The starting design is a 113-residue nanobody (VHH) modelled against a DNA methyltransferase from Pseudomonadota, possibly just one domain of the enzyme. All structures and outcomes here are computed, with effects on binding inferred from predicted complexes rather than measured.

Target: MRDHAKTTFARQLRRAMTPAEHHLWARLRQRQLGGCRFRRQHPLGPYIVDFACLEKHLVVEVDGSGHLDSVADVGRDDWLRQHGFTVVRCWNHDVLDRTELVLEVILGALG

Starting design: QVQLQESGGGLVQPGGSLRLSCAASGTLISALDMGWYRQAPGKERELVASINTYGSTKYAESVEGRFTISRDNVKNTLYLQMNSLKPEDTAMYYCRDKTFSSWGQGTQVTVSS

The predicted pose of the binder on its target:
Amino acid sequence: MRDHAKTTFARQLRRAMTPAEHHLWARLRQRQLGGCRFRRQHPLGPYIVDFACLEKHLVVEVDGSGHLDSVADVGRDDWLRQHGFTVVRCWNHDVLDRTELVLEVILGALG
Amino acid sequence: QVQLQESGGGLVQPGGSLRLSCAASGTLISALDMGWYRQAPGKERELVASINTYGSTKYAESVEGRFTISRDNVKNTLYLQMNSLKPEDTAMYYCRDKTFSSWGQGTQVTVSS
């Protein structure tokens, strides 16, 4: 659940998508995958997630080639899982180079 | 379709080593929680080792210090390095996608003199 204030704040803080996020969004938008509506840069609790399908309780995160803060990522994903979400985490290079396999993973998670 | 194919099993003497491989297709193991399971005759299938999407590993107490789970995301392959093998390690070993519960067909490991 999110409150109205966090929704407004998230819209103000929403950043531009990376090339990988753009690439994946082109395949997720308009119910193209499994008939599910994905939202991008969506606020959930204290976090803004890359993509969410709320009806299936699925979050998709696209990780860059930069250094991950594994402690922060674990805490974020644990919070999401405790609140009923399945989390799929994909690397930028897989989104760009192995797009169909990424979509198969996401489709499997939409179940 | 997700397919998991194990290889590398066989007959080995006690104290020996084997490396099991699980080649995945139709999925990306980098995006999945993966595990190795084993089933000895007359016993229930048990978790041996797991690796999550962050690379964090867990091991059954009976194999800790002797077995190492790893993966090669480029080759889309999961590994189990098994050292200091004992007769009680004899079992059919299975690769599993823990996220969506897909199983391989298994590879036999037999530890006998």

Numbering is sequential along each chain, not by an antibody scheme. In the binder's CDR1, L28 rests against target D94, L101 and V102, S30 hydrogen-bonds to target D94, and A31 meets target V105. Y54 in CDR2 lies along target D73, V74 and D77, hydrogen-bonding to the last. F100 in CDR3 covers target G108 and A109, while framework N73 and V74 make backbone hydrogen bonds to target R98.

## Trial 1: L28F

Swapping in L28F is predicted to leave the nanobody a weaker binder. Leucine fits against target D94, L101 and V102, whereas the variant has no reliable pose. A rigid ring may suit this helical surface less well.

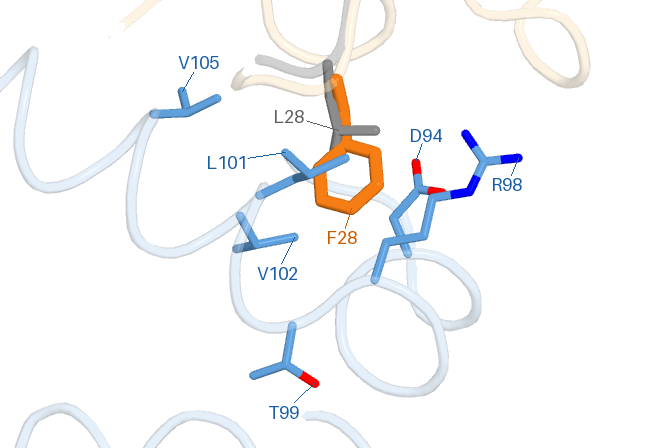
L28F laid onto the earlier pose near target D94, L101 and V102, with the old side chain gray, the new one orange and target residues blue. These views use one predicted model apiece and draw its polar contacts as dashes; the text goes by what most predictions agree on, which may be fewer bonds.

## Trial 2: S30L

Set against the starting design, the S30L variant has inferior predicted binding. Leucine cannot replace serine's hydrogen bond to target D94, a plausible cost, though the model yields no dependable pose to confirm it.

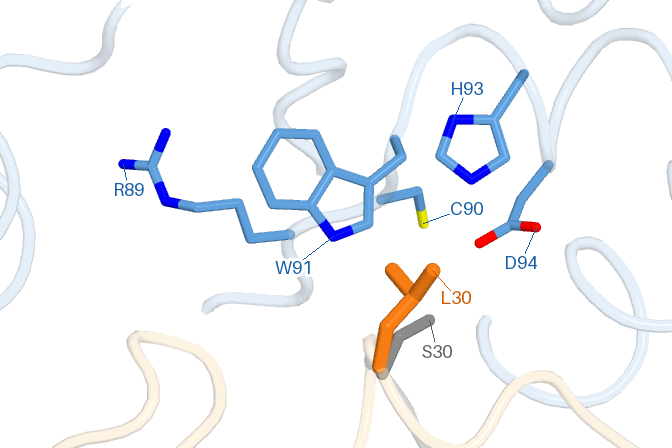
S30L laid onto the earlier pose near target C90, W91 and D94.

## Trial 3: S30T/L32M/Y54W/F100S

The computed outcome for S30T/L32M/Y54W/F100S is negative for binding. The substitutions alter both side chains that hydrogen-bond to target D94 and D77, change a marginal contact with target V105, and remove the ring over target G108 and A109. The new pose is uncertain, and no single change can be blamed.

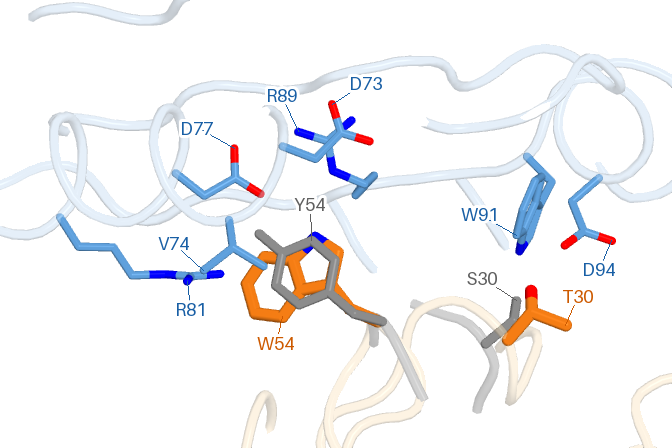
Y54W and S30T laid onto the earlier pose near target D73, D77 and D94.

## Trial 4: S30Y/A31M/L32I/T99L

The S30Y/A31M/L32I/T99L substitutions greatly enhance predicted affinity, and this variant becomes the current lead. Y30 keeps serine's hydrogen bond to target D94, adds one to the backbone of target W91, and lays its ring against C90 and W91. M31 extends beyond alanine's contact with target V105 to reach R89, C90 and V102. I32, like leucine, only grazes V105. L99 meets target G108 and A109, where threonine had no steady partner.

The binder's framework trades its hydrogen bonds to target R98 for a contact with W91, and binder F100 leaves target A109. Greater nonpolar burial with an added hydrogen bond probably explains the gain, but the credit belongs to the set.

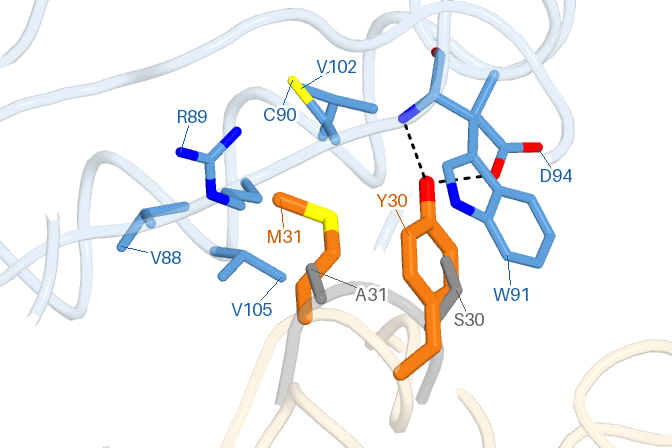
S30Y and A31M among target R89, C90, W91, D94, V102 and V105.

## Trial 5: Y30F/M31L/Y54K/F100A

If you make Y30F/M31L/Y54K/F100A in the current lead, predicted binding drops sharply. Phenylalanine lacks the hydroxyl that bonds to target W91 and D94, and leucine has less reach than methionine. The rings against target D77 and V105 also go. Without a trustworthy pose, these possible costs cannot be separated.

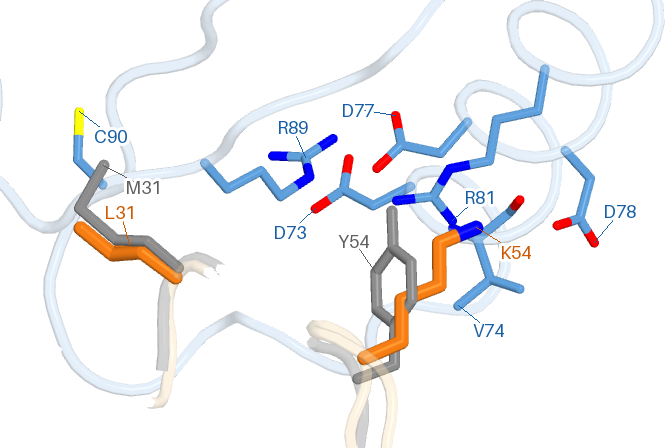
M31L and Y54K laid onto the earlier pose near target D77, R81, R89 and C90.

## Trial 6: L28Y

The binder bearing L28Y is predicted to stick less well than the current lead. Tyrosine keeps leucine's contacts with target D94 and L101 and adds a hydrogen bond to R98. New polar contacts form elsewhere too, but binder Y54 loses its hydrogen bond to target D77 and binder L99 leaves target G108. As with phenylalanine, accommodating a ring here may cost more than it returns.

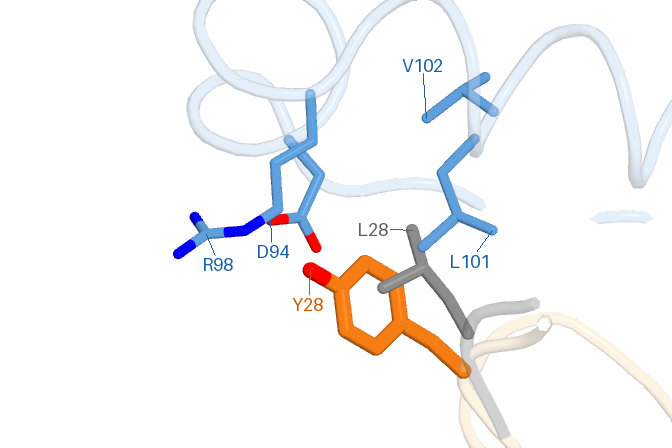
L28Y beside target D94, R98, L101 and V102.

## Trial 7: N52S

Swapping in N52S is expected to give a stronger binder, and it joins the current lead. Neither residue at this CDR2 position contacts the target steadily, so the effect is probably indirect. Binder I32 and L99 settle against target V105, with L99 leaving A109. Binder Y54 gives up target V74, and its hydrogen bond moves from D77 to R81. The smaller serine may let the loops seat differently.

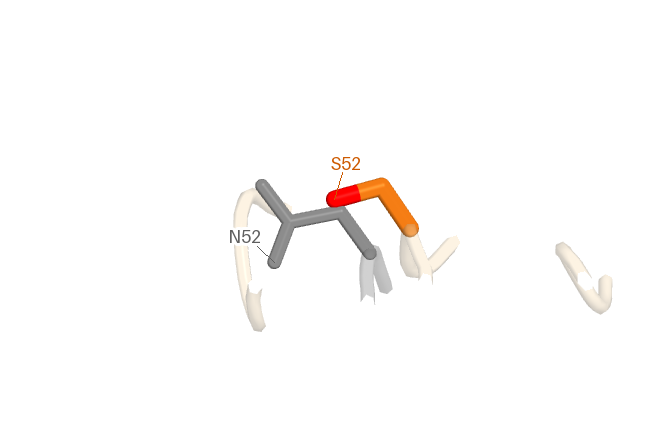
N52S, with no target residue close enough to be drawn.

## Trial 8: G26M

Against the current lead, the G26M variant is inferior in predicted binding. Methionine, like glycine at this edge of CDR1, merely brushes target L101. Binder M31 gains contacts with target V88 and R89, but binder I32 and L99 lose target V105, and binder Y54 no longer lies against target R81. The loop may need glycine's backbone freedom.

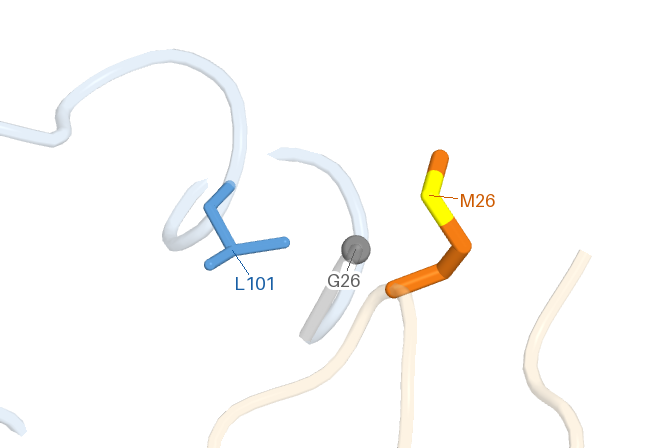
G26M near target L101.

## Trial 9: T53M

For T53M, the computed outcome is strongly negative for binding. Threonine in CDR2 skims target V87. Methionine reaches L68 and R89 as well but lies firmly against none of them, and binder I32 loses target V105. These modest changes do not explain so large a drop.

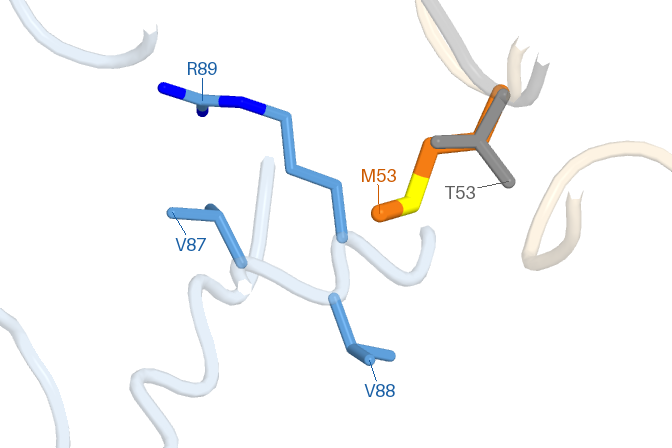
T53M near target V87, V88 and R89.

## Trial 10: Y54R

The Y54R substitution greatly reduces predicted affinity. Tyrosine lies against target D77, R81 and V87 and hydrogen-bonds to R81. Arginine instead forms salt bridges with target D73 and D77, but brings its positive charge close to target R89, while binder L99 loses target V105 and G108. Repulsion and lost packing may outweigh the salt bridges, which often contribute little when exposed to water.

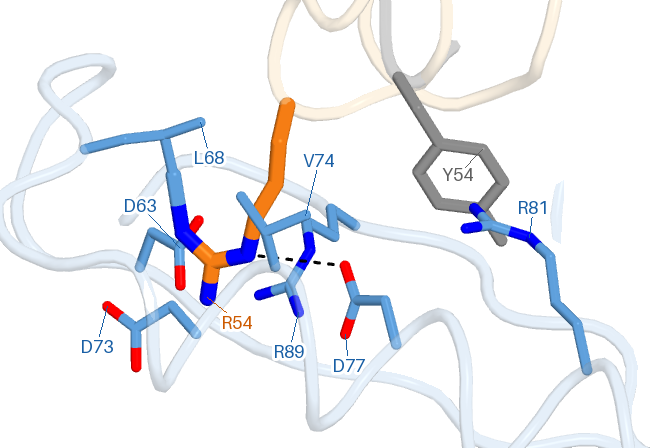
Y54R among target D73, D77, R81 and R89.

## Trial 11: F100V

If you make F100V, predicted binding goes down. Phenylalanine spans target V105 and G108, whereas valine makes no lasting contact and seems too short to reach the helix. Binder I32 and L99 also come off V105, and a new salt bridge from binder D33 to target R81 does not appear to compensate.

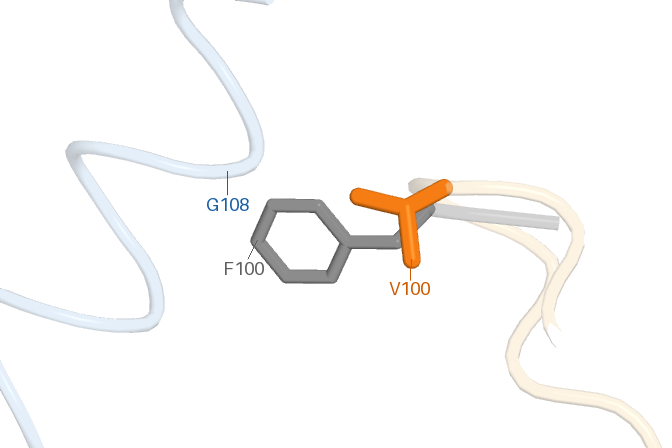
F100V near target G108, with the old binder laid onto the new pose.

## Trial 12: T53V

The binder bearing T53V is modelled as sticking less well than the current lead. Valine turns threonine's glancing contact into firm packing against target V87 and R89, yet binder I32 and L99 lose target V105. The two side chains are similar in shape, so this result and T53M suggest that the hydroxyl helps, perhaps by supporting the loop.

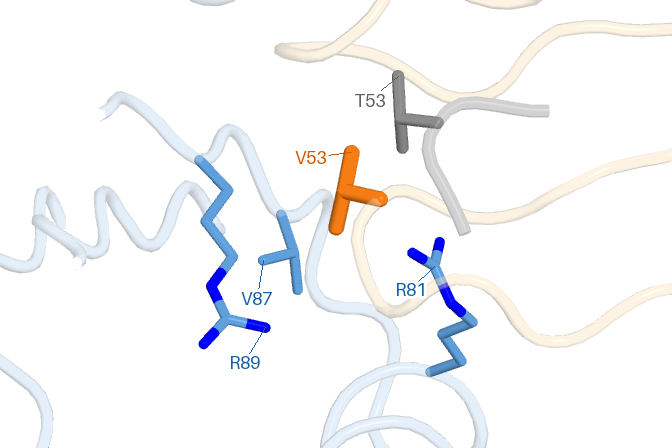
T53V beside target R81, V87 and R89.

## Trial 13: L28F

Swapping L28F into the current lead is predicted to leave a much weaker binder. Phenylalanine meets the same target residues as leucine: D94, R98 and L101. Binder M31 gains contacts with target V88 and R89, while binder I32 and L99 lose target V105 and binder Y54 stops resting on target R81. The ring may nudge the loops out of their preferred seating.

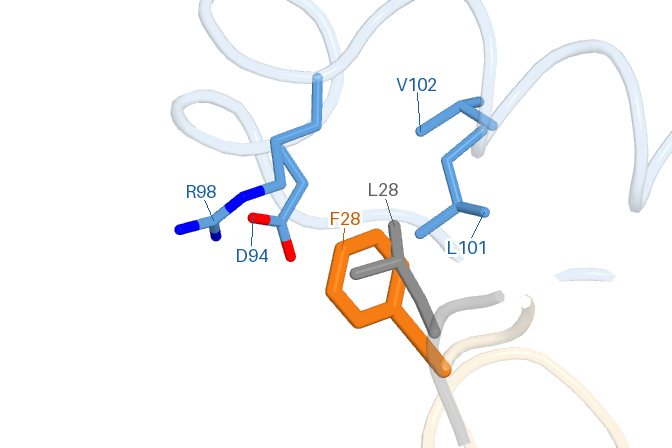
L28F beside target D94, R98, L101 and V102.

## Trial 14: Y30R/T53S/Y54F/F100G

Compared with the current lead, Y30R/T53S/Y54F/F100G is far inferior in predicted binding. It replaces the tyrosine against target W91 and D94, trims the residue near target V87, and removes both the hydroxyl bonded to target R81 and the ring on target V105. No convincing pose emerges, so the cause remains open.

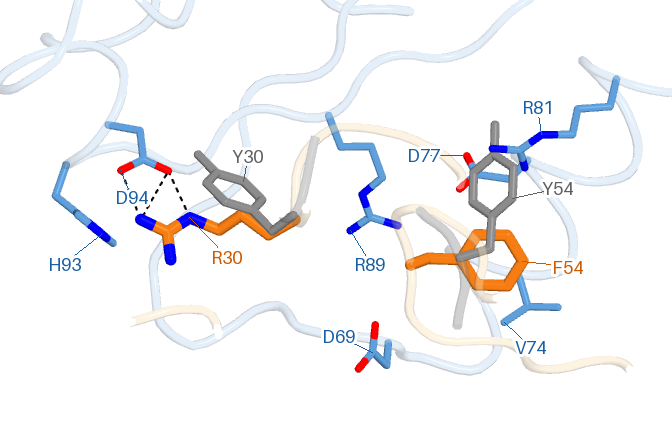
Y30R and Y54F with target D77, R81, R89 and D94.

## Trial 15: S101G

The computed outcome for S101G is positive for binding, and it is carried into the current lead. Neither serine nor glycine at this CDR3 position has a steady target partner, and the contacts offer no explanation. Glycine may ease the backbone next to binder L99 and F100.

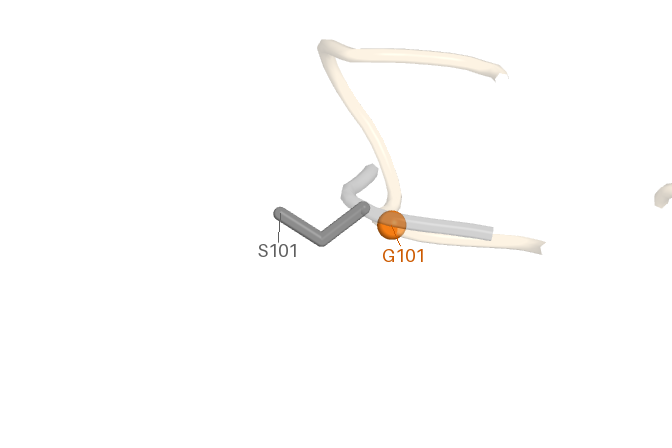
S101G, with no target residue near enough to be shown.

## Trial 16: Y30M

The Y30M substitution sharply reduces predicted affinity. Tyrosine's packing against target C90, W91 and D94 disappears along with both hydrogen bonds, leaving methionine in faint contact with target R89. The pose shifts, and binder I32 and L99 lose target V105. This single change points to Y30 as an anchor, probably through ring and hydroxyl together.

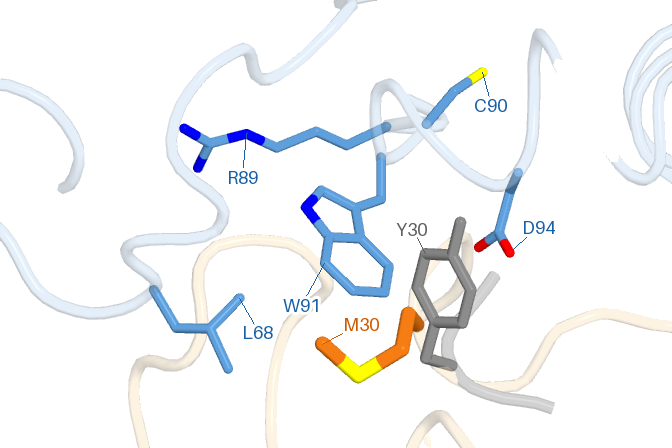
Y30M near target R89, C90, W91 and D94.

## Trial 17: G26F/L28H/Y30V/L99F

If you make G26F/L28H/Y30V/L99F, predicted binding falls steeply. Rings replace the glycine and leucine near target L101 and the leucine on target V105 and G108, while valine removes the hydrogen bonds to target W91 and D94. The pose is unresolved. Losing Y30 could be enough, but is not isolated here.

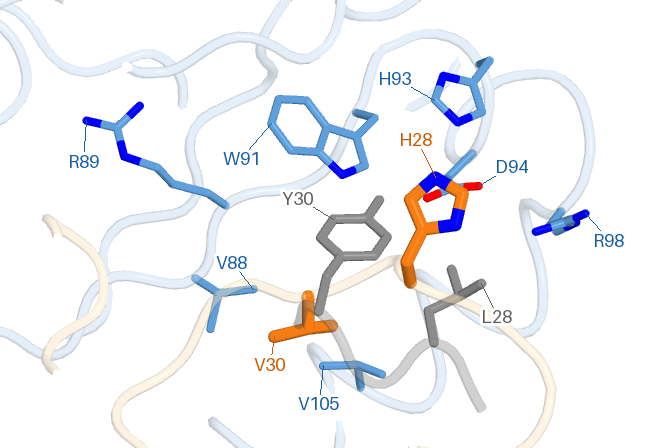
L28H and Y30V with target W91, D94 and R98.

## What the target wants

The best design carries S30Y/A31M/L32I/N52S/T99L/S101G. Its interface is confidently modelled, and its predicted binding is far better than that of the starting design.

Final design: QVQLQESGGGLVQPGGSLRLSCAASGTLIYMIDMGWYRQAPGKERELVASISTYGSTKYAESVEGRFTISRDNVKNTLYLQMNSLKPEDTAMYYCRDKLFGSWGQGTQVTVSS

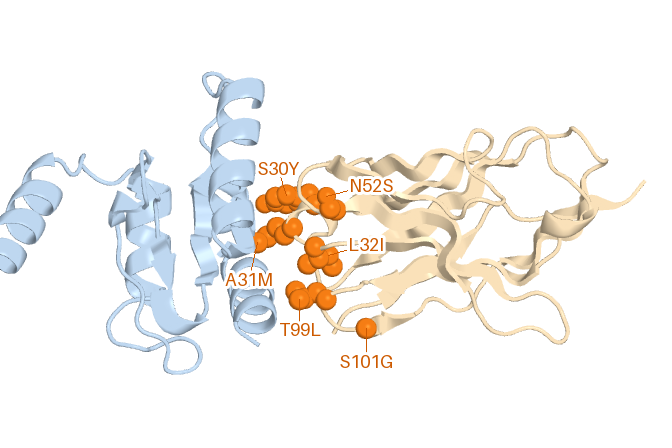
The final complex, with the target pale blue, the binder pale orange and side chains that differ from the start as orange spheres.

The predictions favor an interface centred on CDR1, with tyrosine at binder position 30 lying against target C90 and W91 and hydrogen-bonding to D94 and the W91 backbone. They favor leucine at 28, against target D94, R98 and L101. Binder M31, I32, L99 and F100 form a nonpolar cluster around target V105, although only F100 is tested alone. In CDR2, the preference is for threonine at 53 and tyrosine at 54, beside target R81. Small residues are favored at 26, 52 and 101, which have little or no target contact.

The predictions argue against aromatic rings at binder position 28, nonpolar replacements at 53, arginine at 54 and a shorter side chain at 100. Extra contacts alone are a poor guide: several variants gain hydrogen bonds or salt bridges yet fare worse, often while loosening the cluster on target V105.